Reading a mixed-charge site: changes to a minibinder for a PHP-domain protein

How does a small protein hold a surface that is greasy in one place and charged in the next? This target site poses that problem. Aromatic and other nonpolar side chains sit close to acidic, basic and polar ones, so a binder needs nonpolar surface in some places and well-matched charges or hydrogen bonds in others.

The target is a polymerase/histidinol phosphatase (PHP) N-terminal domain-containing protein from Halobacteroidaceae; the sequence shown may be one domain of it. The binder is an 85-residue minibinder with four helices. The structures are predicted, and the verdicts on binding are calculated from them, not measured.

Target sequence: MDKVDLHTHTCYSADGEIRPREIVSMAKKKGLKAIAITDHDTVDGLEEALQTGEEEEIEVIPGIEFDTKYKEENLHILGYYLDWHDNRLIEITKNIRDKQYQQAKERVKLLQEMDFAINWEDVEEEANIIPVGGIIAKVLLNNGLNDKDPRLEPYYNGQRSDQPYFNFYLDYFLPGKPASVPANMPDSRDIIALIKELNGIAVLAHPGSAINLDDNEEILYELIDSGLDGMEAYSTYHSIKENEEFAKWAANHQMLITAGSDFHGHLKPDIELGGIEKNNYSIVEEMKSKFLA
Starting binder sequence: KKSDNELYSDLMKWFKRKFGNNAEKALKYLKRIFGEDSPLVKKLQRVADDFDDDDDDFLDEEERKKRKKHVMQRLMKILDDELGL

Predicted starting complex, target first:
Amino acid sequence: MDKVDLHTHTCYSADGEIRPREIVSMAKKKGLKAIAITDHDTVDGLEEALQTGEEEEIEVIPGIEFDTKYKEENLHILGYYLDWHDNRLIEITKNIRDKQYQQAKERVKLLQEMDFAINWEDVEEEANIIPVGGIIAKVLLNNGLNDKDPRLEPYYNGQRSDQPYFNFYLDYFLPGKPASVPANMPDSRDIIALIKELNGIAVLAHPGSAINLDDNEEILYELIDSGLDGMEAYSTYHSIKENEEFAKWAANHQMLITAGSDFHGHLKPDIELGGIEKNNYSIVEEMKSKFLA
Amino acid sequence: KKSDNELYSDLMKWFKRKFGNNAEKALKYLKRIFGEDSPLVKKLQRVADDFDDDDDDFLDEEERKKRKKHVMQRLMKILDDELGL
């Protein structure tokens, strides 16, 4: 009964599909004591989730997962209990979305400069939230305007036709490819500092995705210097050894240790809501007593 | 709209059809595409190596199957995060 899940995604994440109300109801049905809603680069699901938590008598923790970069690493930074109505958060999440949108527009422009027939309006209409490269490829290959272009024949009927959208992405959008546009993600340290300015708790998500303690441990010290409060040592993506190593490291540095599933629903069917070890409600008690007071 | 979710789902089904839970086979394919020296492939190789330690000697068959699925899940997470799929 005293279990939590501090890392979940709703339909407000591009890779999520479940309404915030539904995820909160699922958490209640599974007997979780608390759940955090941590959608990618948005807080738009929080009001619905918090309201559902009150109605169904389960604690809902307001959160967000920022997509950031520091040095050569893509780092996901979780924020909990932040002042999510603050204009500074509204501005940064809008800026992040605008930059992703501009990356997509520039990719389409580069394809047009290569004499591909594609218009932005069709790409924008096809996308759910932001037109990722796969959506751009899907529109290009299905709009009927490039049927005779020999550069696309491999994707229609050739060696690349087994997964044409993914293969087009690899051939045109990766770094160094003809229509590559670098992602313009915010700096991890700036996001950590913002979370702290908004009275939130800053936590490094699934550190094993970017950090190897034998190689780039110094990144952790630099993030701590910027205000990082904790790390998600217990993640569905970590091996048991990684969970233990990161938990020991965090404990030795008096950091908050969290646990989260990264639940997305049926898009990641092997990940269950609350399906992570060490996900005790005592984590939430520590958040409230040591980091919010 | 379900188009973004449909693309991700189709890609995951394709990987499962092509590689099953065989991370070594998937990694060999990714090495051909990205090159063995790419930062992405080096990261994926390290993850695969971390799951292949001596602890395998203490697992029964069902636990070995779960580990293979977990390793594959982890590789797909890293690939997704790095490529923005």
């Amino acid at each position: 009964m005293d279990k939590v899940d501090l890392h979940t995604h709703t339909c407000y994440s591009a890779d999520g599909e479940i309404r915030p109300r539904e995820i909160v109801s699922m958490a209640k049905k599974k007997g979780l004591k608390a759940i955090a809603i941590t959608d990618h680069d948005t807080v738009d699901g929080l009001e619905e989730a918090l309201q559902t938590g009150e109605e169904e008598e389960i604690e809902v923790i307001p959160g967000i997962e920022f997509d950031t970069k520091y040095k050569e690493e893509n780092l996901h930074i979780l924020g909990y209990y932040l002042d999510w109505h603050d204009n500074r958060l509204i501005e940064i999440t809008k800026n992040i979305r605008d930059k992703q949108y501009q990356q997509a527009k520039e990719r389409v422009k580069l394809l047009q400069e290569m004499d591909f027939a594609i218009n932005w309006e069709d790409v924008e209409e096809e996308a759910n939230i932001i037109p990722v490269g796969g959506i751009i490829a899907k529109v290009l290959l299905n709009n009927g305007l490039n049927d005779k272009d020999p550069r696309l024949e491999p994707y229609y009927n050739g060696q690349r036709s087994d997964q044409p959208y993914f293969n087009f992405y690899l051939d045109y959008f990766l770094p160094g490819k003809p229509a590559s546009v670098p992602a313009n993600m915010p700096d991890s340290r700036d996001i950590i500092a913002l979370i702290k300015e908004l009275n939130g708790i800053a936590v490094l998500a699934h550190p094993g995705s970017a950090i190897n303690l034998d190689d780039n441990e110094e990144i952790l010290y630099e993030l701590i210097d910027s205000g990082l409060d904790g790390m998600e040592a217990y993640s569905t993506y970590h091996s048991i050894k990684e969970n233990e190593e990161f938990a020991k490291w965090a404990a030795n540095h008096q950091m908050l240790i969290t646990a989260g599933s990264d639940f997305h629903g049926h898009l990641k069917p092997d990940i269950e809501l609350g399906g992570i070890e060490k996900n005790n409600y005592s984590i939430v008690e520590e958040m409230k007593s040591k980091f919010l007071a | 709209k379900k188009s973004d979710n449909e693309l991700y789902s189709d890609l995951m089904k394709w990987f499962k059809r092509k590689f099953g839970n065989n991370a070594e086979k998937a990694l060999k394919y990714l090495k051909r595409i990205f090159g063995e020296d790419s930062p992405l492939v080096k990261k994926l190789q390290r993850v695969a190596d971390d799951f292949d330690d001596d602890d395998d000697d203490f697992l029964d068959e069902e636990e070995r199957k779960k580990r293979k699925k977990h390793v594959m899940q982890r590789l797909m997470k890293i690939l997704d995060d790095e490529l923005g799929l």

In the starting model, binder Trp14, Phe15 and Leu85 lie against target Phe166, while binder Lys43, Lys69, Arg74 and Lys77 form salt bridges with acidic target residues. Each mutant below is made from the working design, meaning the best design so far, and is compared with it.

What happens when K77I replaces a charged side chain in helix 4 with a nonpolar one? In the working design, Lys77 forms a salt bridge with target Asp262 and packs against target His206 and Tyr237. It also lies near target Lys268, a like charge.

Result: The calculation strongly disfavors this change, so the working design stays as it is. Ile77 touches target Tyr237, Lys268 and Ile271, but the salt bridge is gone. Losing that charge pairing likely outweighs the new nonpolar contact.

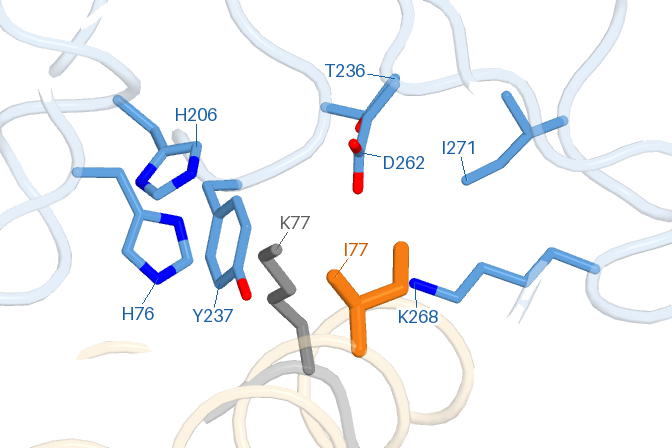
Close-up of K77I, with the old side chain gray, the new one orange and target residues in blue, including His206, Tyr237, Asp262 and Lys268. Dashes in these pictures mark polar contacts in a single prediction; only those that persist from model to model count as bonds in the text.

Does helix 4 need a full positive charge at position 74, or will a polar side chain do? The change is R74Q. Arg74 pairs with target Glu242, hydrogen-bonds to the backbone of target Gly208 and Tyr237, and packs on Tyr237.

Result: A large predicted loss; the change is dropped. Gln74 keeps its contact and hydrogen bond at Tyr237 but loses the links to Glu242 and Gly208. Glutamine is neutral, so it cannot replace the salt bridge, which is the likeliest reason.

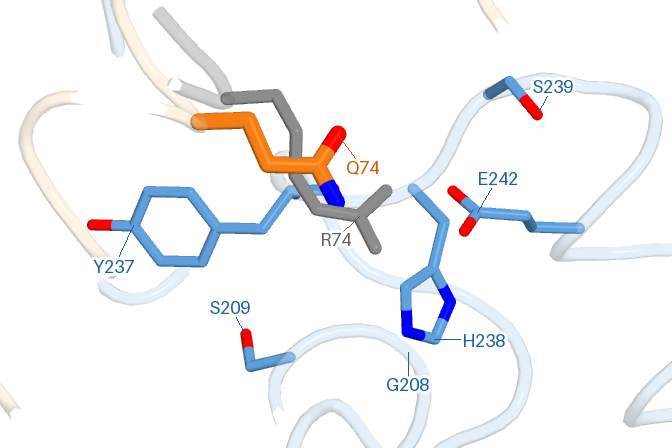
Close-up of R74Q, with target residues including Gly208, Tyr237 and Glu242.

Can a larger, aromatic side chain serve near the end of helix 4? The change is L83Y. The only listed contact of Leu83 is a hydrogen bond from its backbone to target Tyr169.

Result: The predicted effect is negative, and Leu83 stays. Tyr83 keeps the backbone bond and adds packing on target Tyr169, Leu174 and Pro175. These contacts alone do not explain the loss; the bulk of the ring may fit poorly here.

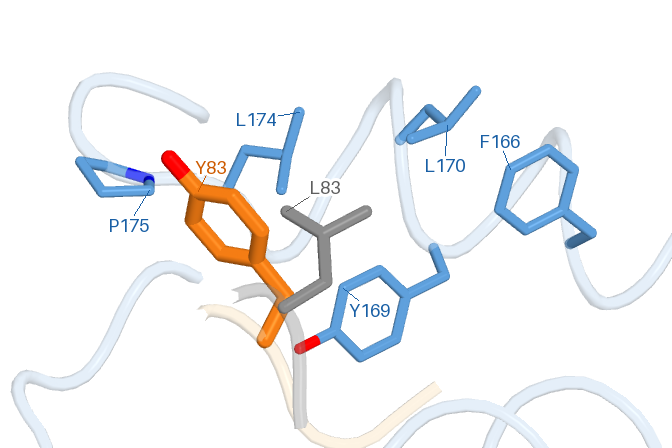
Close-up of L83Y, with target residues including Tyr169, Leu174 and Pro175.

What if the binder's last residue becomes charged? The change is L85R. Leu85, in the loop after helix 4, packs on target Phe166 and Tyr169.

Result: This mutant is disfavored by the calculation, and the working design is unchanged. Arg85 gives up both aromatic neighbors. It now pairs with target Asp67 and contacts Gly133, Arg107 and Met185, so its surroundings in the model are quite different. A long, charged side chain is probably a poor replacement for a nonpolar one beside aromatic rings.

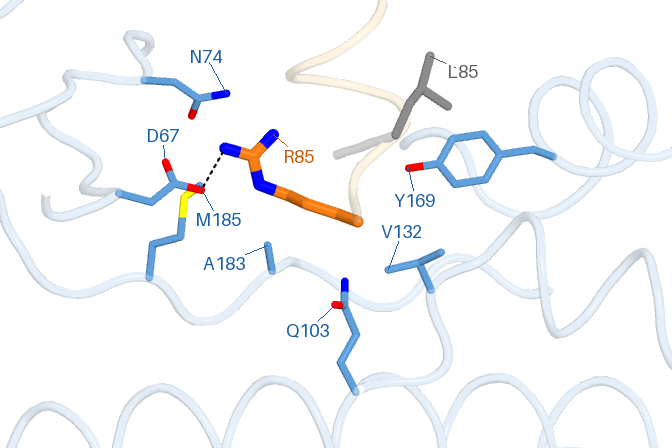
Close-up of L85R, with the old binder laid onto the new pose and target residues including Asp67, Tyr169 and Met185.

Does an aromatic ring without a hydroxyl group suit position 83? The change is L83F, again starting from Leu83 and its backbone hydrogen bond to target Tyr169.

Result: A predicted loss, so leucine is kept. Phe83 packs on target Tyr169 and Leu174, but the backbone bond is no longer present. Tyrosine kept that bond and also lost ground, so the shared feature, a bulky ring, is the more likely problem.

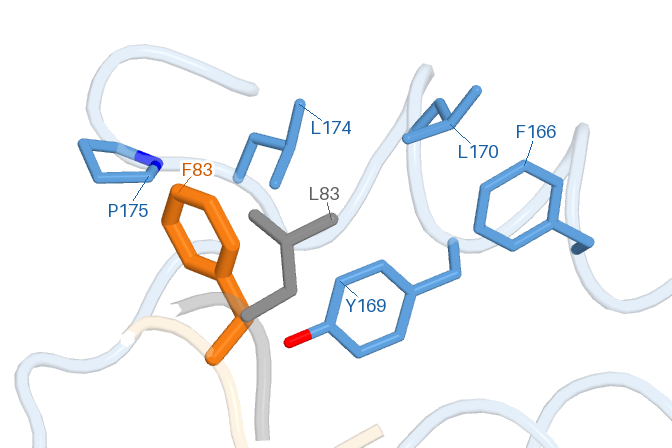
Close-up of L83F, with target residues including Phe166, Tyr169 and Leu174.

Can a smaller, more polar ring stand in for phenylalanine in helix 1? The change is F15H. Phe15 packs on target Phe166.

Result: The calculation disfavors it, and Phe15 remains. His15 has no steady contact with the target. Histidine is more polar than phenylalanine, which likely makes it a weaker partner for a nonpolar ring.

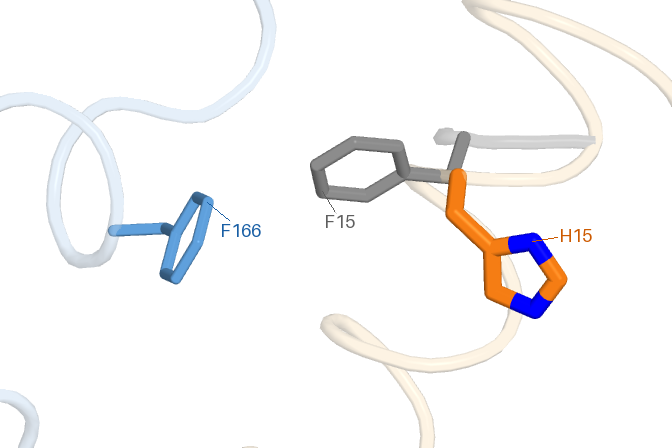
Close-up of F15H, with target residue Phe166.

How does the binder's last position respond to an aromatic side chain? The change is L85F. Leu85 still packs on target Phe166 and Tyr169.

Result: A predicted gain, and L85F is carried forward. Phe85 keeps both partners, adds packing on target Gly134 and Tyr165, and forms a backbone-to-backbone hydrogen bond with Gly134. The likely reason is that a flat, nonpolar ring suits a neighborhood rich in aromatic residues.

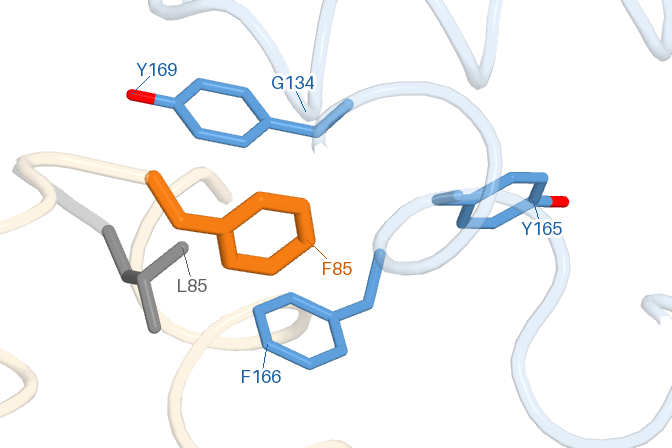
Close-up of L85F, with target residues Gly134, Tyr165, Phe166 and Tyr169.

Is the negative charge near the start of helix 1 useful? The change is D4N, made in the design that now carries Phe85. Asp4 packs on target Asn128 and Ile135.

Result: The predicted effect is positive, and D4N joins the working design. Asn4 keeps both contacts, and its side chain adds a hydrogen bond to the backbone of target Ile130. Asparagine is close to aspartate in size but uncharged, and a neutral polar group probably suits this spot better.

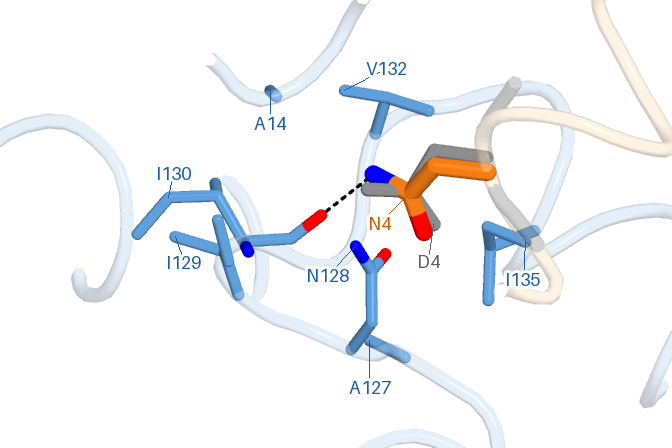
Close-up of D4N, with target residues including Asn128, Ile130 and Ile135.

What follows if an acidic residue in helix 4 becomes nonpolar? The change is E82L. Glu82 hydrogen-bonds to target Asn74, although it also sits near target Glu73, a like charge.

Result: A large loss is predicted, so Glu82 stays. Leu82 still packs on Asn74 but cannot form a side-chain hydrogen bond. Losing that bond to a polar partner likely matters more than relieving the nearby like charge.

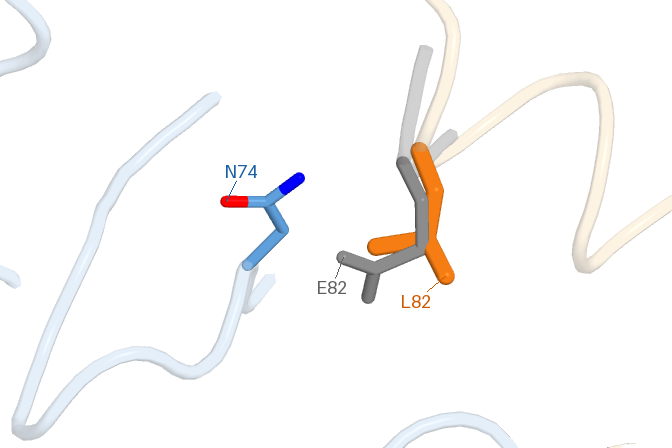
Close-up of E82L, with target residue Asn74.

Does position 85 need a ring, or is a flexible nonpolar chain enough? The change is F85M. Phe85 packs on target Gly134, Tyr165, Phe166 and Tyr169, and its backbone bonds to that of Gly134.

Result: The calculation scores this mutant as worse, and Phe85 is retained. Met85 reaches only Phe166 and Tyr169, and the backbone bond is lost. Methionine is nonpolar but has no ring, so aromatic character probably contributes here.

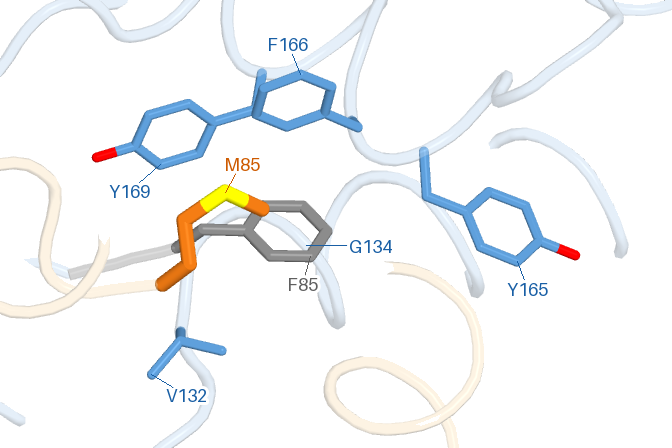
Close-up of F85M, with target residues including Gly134, Tyr165, Phe166 and Tyr169.

Can methionine replace a tyrosine in helix 1? The change is Y8M. Tyr8 packs on target Leu267.

Result: A predicted loss; the working design keeps Tyr8. Met8 makes no steady contact with the target. The slimmer side chain probably does not make up for the missing ring.

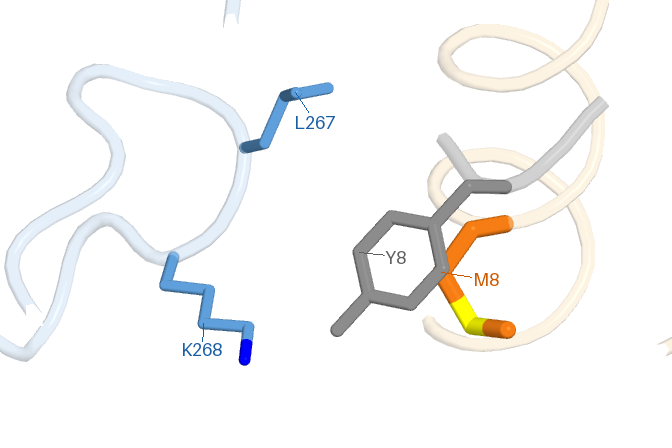
Close-up of Y8M, with target residues Leu267 and Lys268.

What does a nonpolar side chain do at position 81 in helix 4? The change is D81I. Asp81 contacts the target through its backbone, which hydrogen-bonds to Asn74; no side-chain contact is listed.

Result: This change is favored by the calculation and enters the working design. Ile81 packs on target His76, while the backbone bond to Asn74 disappears. Nearby, binder Arg74 gains contacts with target His238 and Ser239. A side chain that packs, replacing a charge with no listed partner, is the probable advantage.

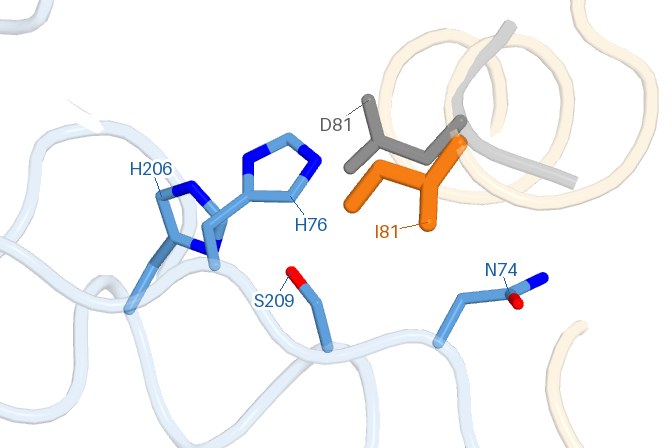
Close-up of D81I, with target residues including Asn74, His76 and Ser209.

What if the charge in helix 3 is reversed? The change is K43E. Lys43 forms a salt bridge with target Glu73.

Result: A large predicted loss, and Lys43 remains. Glu43 only grazes target Gly208 and Ser209. It cannot pair with acidic Glu73, since like charges repel, and this is the likely cause.

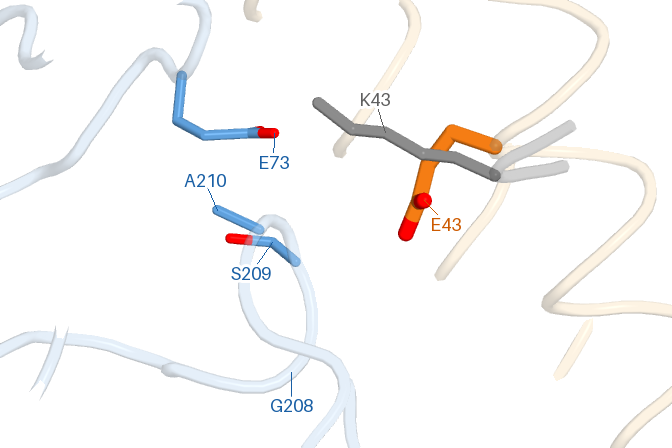
Close-up of K43E, with target residues including Glu73, Gly208 and Ser209.

Does one extra carbon matter in an acidic loop residue? The change is D54E. Asp54 has no steady contact with the target.

Result: No real change is predicted, so the working design stands. Glu54 comes only lightly against target Ser239. Charge is conserved and little contact is gained, which fits the flat outcome.

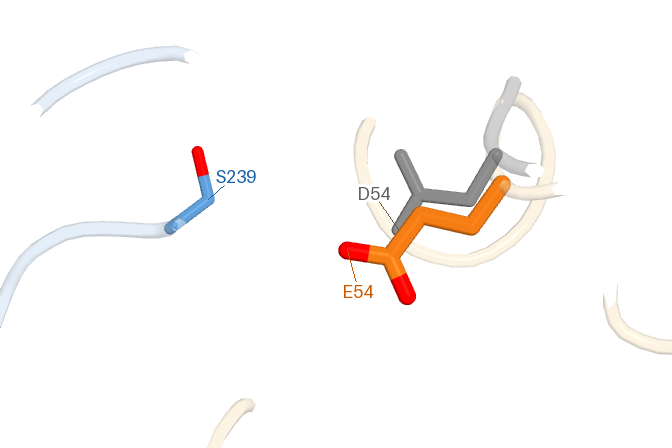
Close-up of D54E, with target residue Ser239.

The best design overall is therefore the start plus L85F + D4N + D81I, and its predicted improvement over the start is large.

Best binder sequence: KKSNNELYSDLMKWFKRKFGNNAEKALKYLKRIFGEDSPLVKKLQRVADDFDDDDDDFLDEEERKKRKKHVMQRLMKILDIELGF

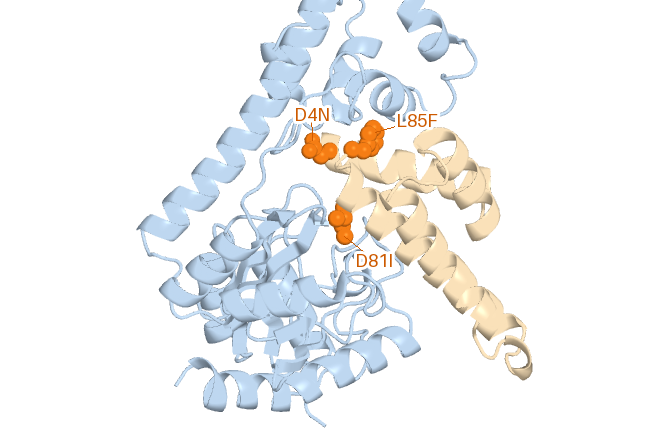
The whole final complex, with the target pale blue, the binder pale orange and the side chains that differ from the start shown as orange spheres.

What does this target want from a binder? The predictions favor positive charge at binder positions 43, 74 and 77, facing target Glu73, Glu242 and Asp262. Neutral or reversed replacements there bring large predicted losses. At position 82 they favor glutamate, which can hydrogen-bond to target Asn74, over leucine.

Around target Phe166, the predictions favor nonpolar aromatic side chains at binder positions 15 and 85. At 85, phenylalanine does better than leucine, methionine or arginine. Rings are not welcome everywhere, though: at neighboring position 83, leucine is preferred to both tyrosine and phenylalanine. Tyrosine is preferred to methionine at position 8.

Asparagine at position 4 and isoleucine at position 81 are each favored over aspartate, though no other side chain is tried at either place. Position 54 seems indifferent to which acid it carries. Trp14 and Lys69 also make contacts in the model, but neither is varied, so their importance remains open.

The main things to avoid are removing a paired charge, placing a polar or charged group against the aromatic patch, and assuming that more contacts always mean a better prediction.